# Tuning a minibinder against a Corallococcus zinc ribbon protein

The target is a zinc ribbon domain-containing protein from Corallococcus, or possibly one domain of it: MPPRRTYEEDAELTRYVLRYYQHLATDVERKAYRVSSIPHWDVVPAEGPLAHPLVRKWYGLDDLAVLAALEQGTEALLRRMRDRVLKEHADAVFIHRCPRCERIVETPKARQCLWCGHDWHARQG

The starting binder has 66 residues: MTEEELFLIIMNSTDEEEIKTAFKELYKKDPKLTKAVLWMLKQAGEERKPSDEMLKELDAELNAQQ

Co-folded model of the target and the binder:
């Protein structure tokens, strides 16, 4: 079954790198990425779950480097993380592409492209 | 086991039984934090988010404690 989204190279590369290579993120990047998942993170309430010191430490909400990483928004953060990982860890990162259509496939070990349907199980024997 | 140690187990473990045990223990120490932790788990990205079944069990544990 084809994916429910339209293929867009920039978005697929970002999604892939952050899903499979997030262990290569810096501590600041990891915390900023966590903050990006908070609804309305740009308006942090003084009360509720984000008030607890352990929660604040987990997200890095008092860390100026974490807050600076999010100044240009979530999308800009994720692209910078992706680009840094690709540049600094080129030898450790494998971007799996369909041998037929060259689109980025769902997983590093995929044996079928869900975009074009090409299947390479037979090429392995 | 400290409150912070229990918190980190819940947020980092991939073992659902370990998460449940730590969650119950954390509730005894700090119910307010434990409610915040459940909220945090529901916000987590796909790679870190517990199963829907797990989240329902943790919700049920909180409601039973009230």
């Amino acid at each position: 079954m084809p994916p429910r989204r339209t293929y867009e190279e920039d978005a697929e590369l970002t999604r892939y790198v952050l899903r499979y290579y997030q262990h290569l993120a810096t501590d600041v990047e990891r915390k900023a990425y966590r903050v990006s998942s908070i609804p309305h993170w740009d308006v942090v309430p003084a009360e509720g779950p984000l008030a607890h010191p352990l929660v604040r430490k987990w997200y890095g909400l008092d860390d100026l480097a974490v807050l600076a990483a999010l100044e240009q928004g979530t999308e800009a953060l994720l692209r910078r993380m992706r680009d840094r990982v690709l540049k600094e860890h080129a030898d450790a990162v494998f971007i799996h592409r369909c041998p037929r259509c060259e689109r980025i496939v769902e997983t590093p070990k995929a044996r079928q492209c869900l975009w074009c349907g090409h299947d390479w199980h037979a090429r392995q024997g | 086991m400290t409150e912070e140690e229990l918190f980190l187990i819940i947020m980092n473990s991939t073992d659902e039984e370990e998460i449940k045990t730590a969650f119950k223990e954390l509730y005894k120490k700090d119910p307010k934090l434990t409610k915040a932790v459940l909220w945090m788990l529901k916000q987590a990205g796909e790679e870190r988010k517990p199963s829907d079944e797990m989240l329902k069990e943790l919700d049920a544990e909180l409601n039973a404690q009230q």

The site centers on a largely hydrophobic target helix carrying L54, V55, K57, W58 and Y59. Binder helix 1 lies against it with E4, F7, L8, M11 and N12, and helix 3 adds M40. Nearby, binder D30 and L33 meet target H52, while binder A36, W39 and Q43 cover target I38, P39, P49 and L50.

Every structure and every change in binding here comes from computation, not experiment. Each design is built from, and compared with, the best one so far, called the reference.

## The binder helices and the surface from P49 to Y59

The first design changes E to D at position 3 and L to Y at position 33, and is predicted to impair binding. Position 3, in helix 1, only grazes the target either way. In helix 3, L33 rests on target H52, and the tyrosine extends to L54 and V55 as well. Binder F7 loses those same target residues, and D30 loses its hydrogen bond to H52, so the new ring may be displacing its neighbors.

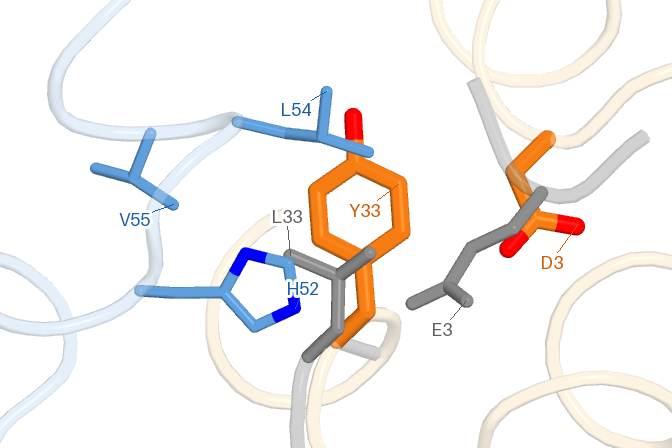
L to Y at position 33 and E to D at position 3 near target H52, L54 and V55, with old side chains gray, new ones orange and target residues blue. Here and below, any dashes link polar atoms that lie close in one sampled model; the text counts only contacts that most of the models share.

Changing E to Y at position 4 and L to A at position 8, both in helix 1, is expected to reduce affinity. The tyrosine keeps E4's contact with target L54 but has no charge to form its salt bridge with K57. Alanine is too short to hold L8's contact with target W58, and binder F7 slips off V55. Any of these losses could contribute.

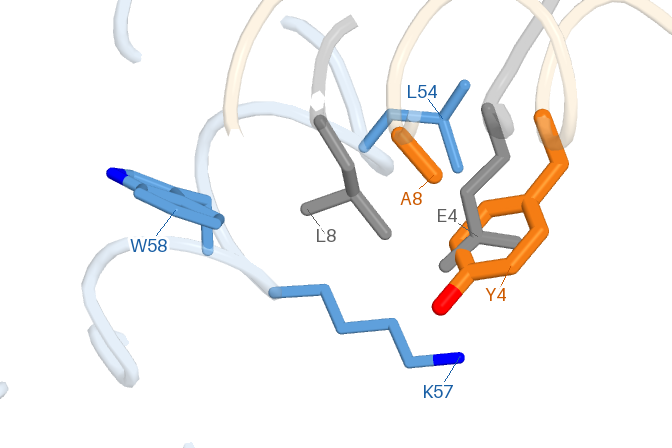
E to Y at position 4 and L to A at position 8, with target L54, K57 and W58.

With D to N at position 30 and M to A at position 40, predicted binding is about unchanged. The loop residue D30 gives up its hydrogen bond to target H52, which asparagine only brushes. M40 spans target V55, W58 and Y59, whereas alanine touches only Y59. Binder W39 now reaches Y59 too, perhaps making up for some lost packing.

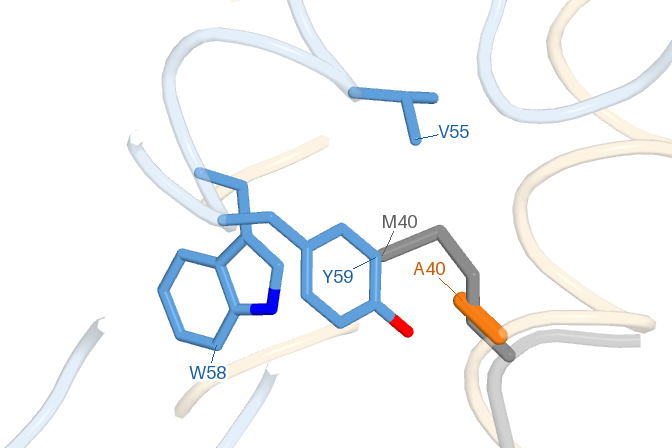
M to A at position 40, with target V55, W58 and Y59.

Pairing D to M at position 30 with A to S at position 36 has a neutral predicted effect. The hydrogen bond to target H52 disappears again, suggesting that it contributes little. In helix 3, serine keeps alanine's contact with target P49 and adds a hydrogen bond to its backbone, with no net benefit.

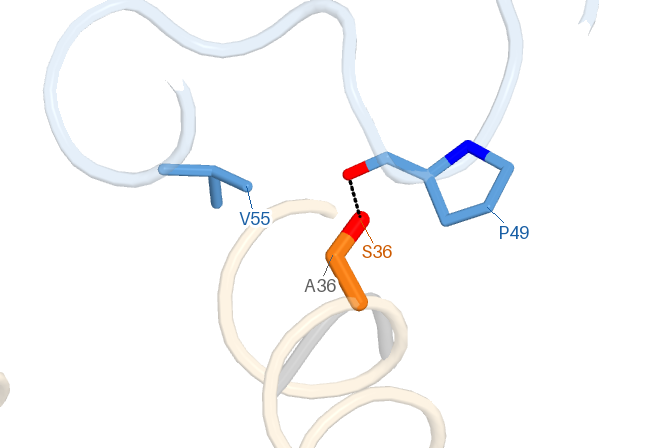
A to S at position 36, with target P49 and V55.

A design with F to Y at position 7 and L to H at position 33 underperforms in silico by a wide margin. In the reference, F7 lies across target L54, V55 and W58, and L33 sits against H52. The new complex cannot be modelled reliably, so there are no new contacts to read. Both mutations bring polar groups to a mostly hydrophobic surface, a plausible cost, but their effects cannot be separated.

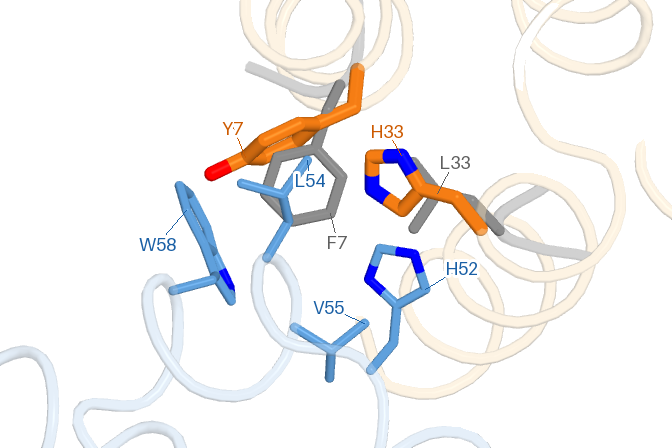
F to Y at position 7 and L to H at position 33, with target H52, L54, V55 and W58.

The combination of M to L at position 11 and L to F at position 33 is predicted to weaken binding. Leucine preserves methionine's contact with target W58. Phenylalanine spreads from H52 onto L54 and V55, while binder F7 loses V55 and D30 loses its hydrogen bond. This echoes the tyrosine at position 33 and suggests that a ring reaching V55 competes with F7.

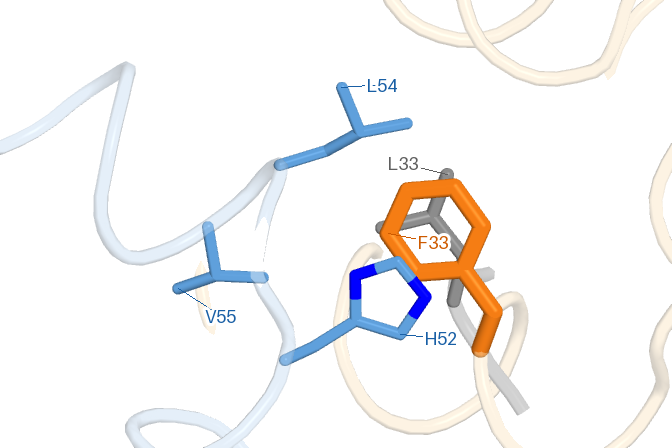
L to F at position 33, with target H52, L54 and V55.

## The loop after helix 3 and the aromatic pair W58 and Y59

Changing G to P at position 45 and R to N at position 48 is predicted to improve binding. Neither original loop residue has a lasting contact with the target. Proline now settles against target Y33, R34 and S37, asparagine hydrogen-bonds to Q22, and the unchanged binder E47 gains a hydrogen bond to Y33.

Proline restricts a backbone that glycine leaves flexible, which may help position the loop. Removing arginine may also ease repulsion from target R19 and R34. The credit belongs to the pair, and both mutations enter the new reference.

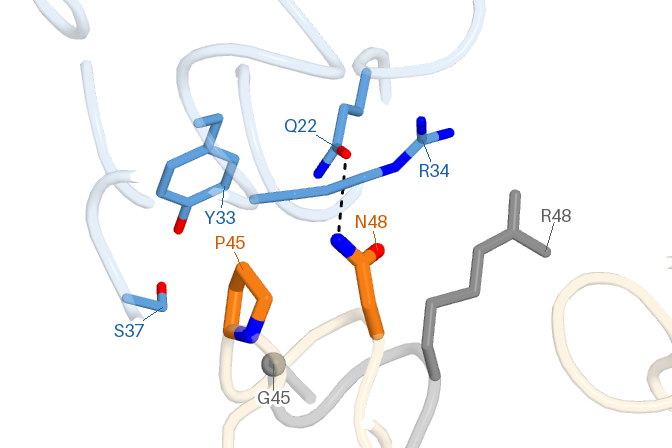
G to P at position 45 and R to N at position 48, with target Q22, Y33, R34 and S37.

Next come M to L at position 11 and M to V at position 40, and this design outperforms the reference in silico. L11 stays on target W58. V40 keeps V55 and Y59 but lets go of W58, and binder W39 gains Y59. Branched side chains have less freedom to lose on binding than methionine, which may suit this aromatic surface.

Both mutations are carried forward. The leucine also appeared in a design that underperformed, a reminder that a pair's outcome is no verdict on either member.

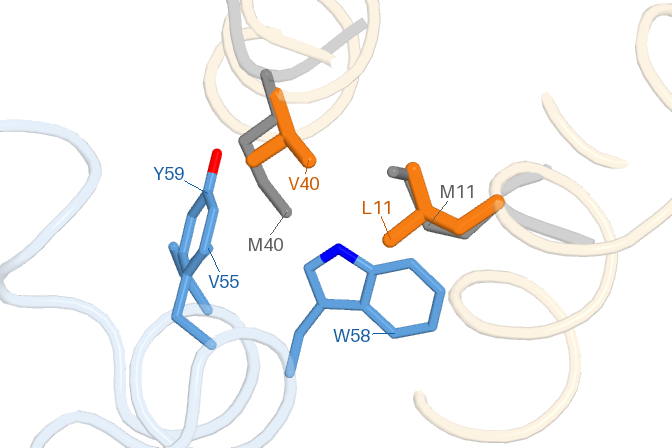
M to V at position 40 and M to L at position 11, with target V55, W58 and Y59.

Introducing F to V at position 7 and P to Y at position 45 leaves expected affinity about where it was. Valine only skims target L54, giving up F7's broad contact. The tyrosine keeps target Y33 and S37, drops R34, and hydrogen-bonds to the side chain and backbone of target S36. Binder Q43 gains a backbone hydrogen bond to S37, while binder E47 leaves L18. Gains around the loop may offset the loss in helix 1, but the reference stays.

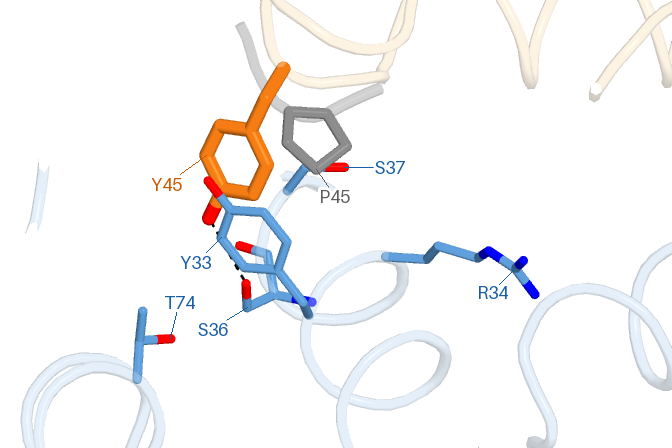
P to Y at position 45, with target Y33, R34, S36 and S37.

## Helix 1 and the contact with P49

For N to E at position 12 together with A to T at position 36, the predicted effect is neutral. Glutamate lies against target W58 as asparagine does, and threonine takes alanine's place on P49. Binder W39 loses Y59 without an evident penalty. Both positions seem to accept modest changes in size and polarity.

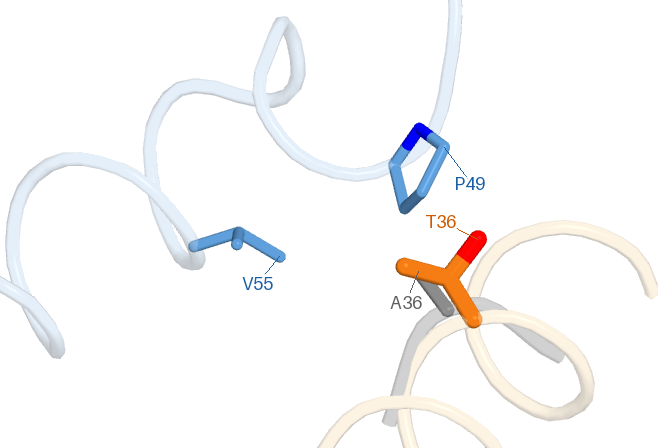
A to T at position 36, with target P49 and V55.

A design carrying E to D at position 4 and A to M at position 36 performs much like the reference in silico. The shorter aspartate still touches target L54 but loses the salt bridge to K57. Methionine keeps P49 and extends to H52. Either these changes cancel, or neither matters much.

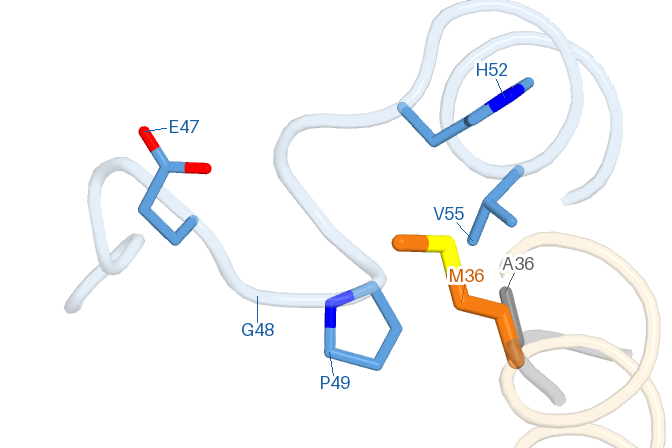
A to M at position 36, with target P49, H52 and V55 among the residues drawn.

## The loop facing L18, R19, Q22 and Y33

Changing L to Y at position 8 and E to Y at position 47 is predicted to leave binding much the same. Position 8 stays on target W58. Binder E47 lies along target L18, R19 and Y33 and hydrogen-bonds to Y33. Its replacement loses that bond but keeps the packing and adds R15, so broader contact may stand in for the polar one.

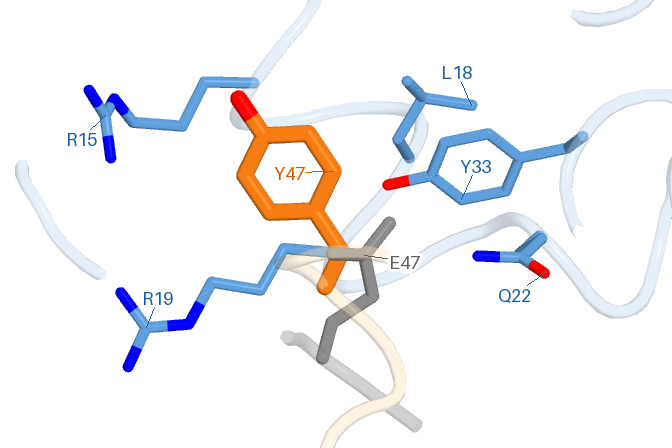
E to Y at position 47, with target R15, L18, R19, Q22 and Y33.

With V to A at position 40 and N to D at position 48, the predicted effect is negative. Alanine keeps target Y59 but trades V55 for W58. Aspartate abandons N48's hydrogen bond to Q22, forming a salt bridge with R34 and touching W58. Meanwhile, binder L8 and N12 come off W58, and binder E47 comes off L18. The new salt bridge may pull the loop out of place, though the smaller side chain at position 40 could also be responsible.

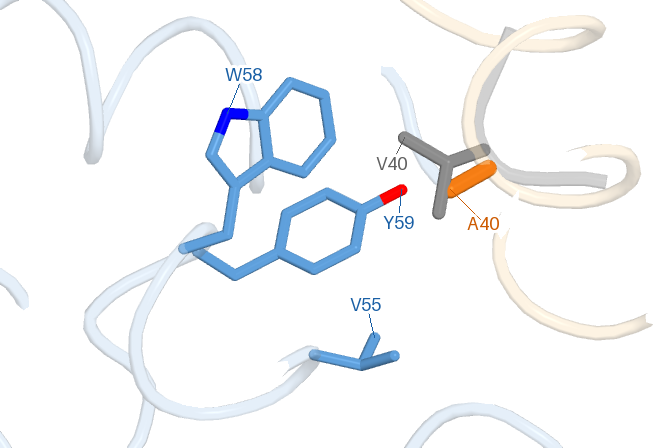
V to A at position 40, with target V55, W58 and Y59.

Combining L to F at position 33 with E to D at position 47 is not expected to shift affinity appreciably. Aspartate loses target L18 but keeps R19 and Y33, hydrogen-bonding to both Y33 and Q22. Binder W39 loses Y59. This time phenylalanine touches target H52 and L54 without reaching V55, and binder F7 keeps its contacts. That fits the idea that a ring here is costly when it intrudes on F7.

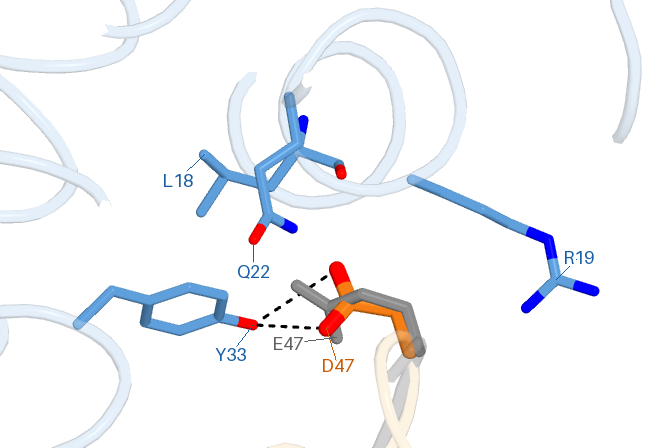
E to D at position 47, with target L18, R19, Q22 and Y33.

The pair L to F at position 11 and E to L at position 47 is predicted to weaken binding. Phenylalanine remains on target W58, but binder N12 loses that contact, and W39 loses I38 and Y59. Leucine keeps target L18 and R19 yet loses all contact with Y33, which glutamate, aspartate and tyrosine each retain. Leaving Y33, crowding W58, or both may explain the decline.

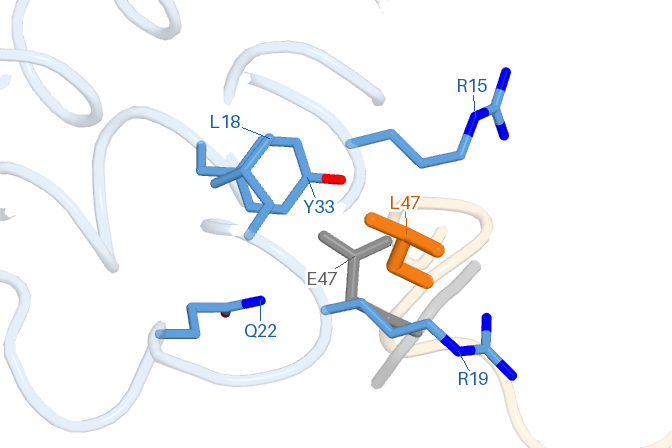
E to L at position 47, with target R15, L18, R19, Q22 and Y33.

With A to Q at position 44 and P to A at position 45, predicted binding holds roughly steady. Position 44 remains marginal, brushing target S37 and now W58. Alanine at position 45 keeps target Y33 but gives up R34 and S37. Proline therefore appears replaceable, and touching Y33, or simply not being glycine, may matter more.

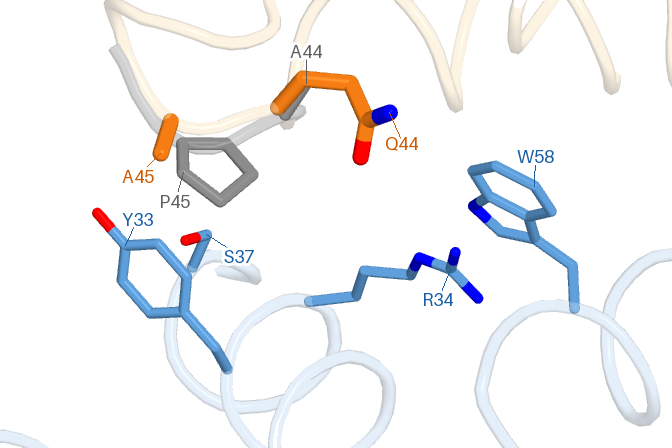
P to A at position 45 and A to Q at position 44, with target Y33, R34, S37 and W58.

## The whole interface

The best design carries M to L at position 11, M to V at position 40, G to P at position 45 and R to N at position 48. It far outperforms the starting binder in silico, and its interface is modelled with confidence.

Its sequence is: MTEEELFLIILNSTDEEEIKTAFKELYKKDPKLTKAVLWVLKQAPEENKPSDEMLKELDAELNAQQ

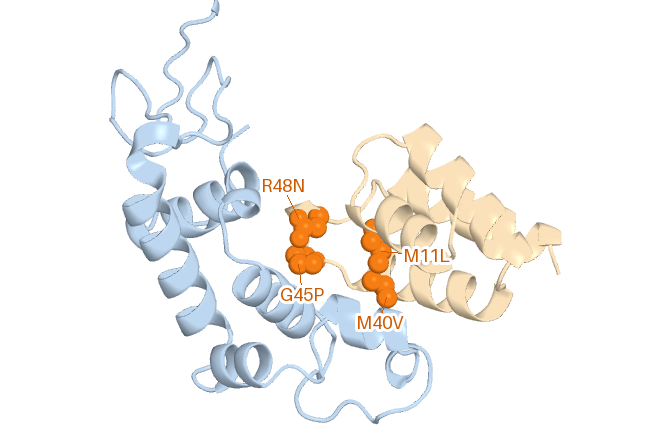
The final complex, with the target pale blue, the binder pale orange and the side chains that differ from the start as orange spheres.

The predictions favor hydrophobic cover of the target's L54 to Y59 surface. Binder F7 spans L54, V55 and W58, position 8 does best with a side chain long enough to reach W58, and L11 with V40 is preferred to a pair of methionines. Binder W39, never mutated, covers target I38, P49, L50 and Y59. Positions 12, 30, 36 and 44 look tolerant, and E4's salt bridge to K57 appears dispensable in at least one setting.

They also favor a loop that engages the target around Y33: proline, alanine or tyrosine at position 45, an acid or tyrosine at position 47, and a neutral asparagine at position 48 facing Q22.

Since mutations come in pairs, the cautions are tentative. The predictions argue against rings at position 33 that displace F7, tyrosine at position 7 combined with histidine at position 33, and changes that pull helix 1 off target W58 or the loop off target Y33.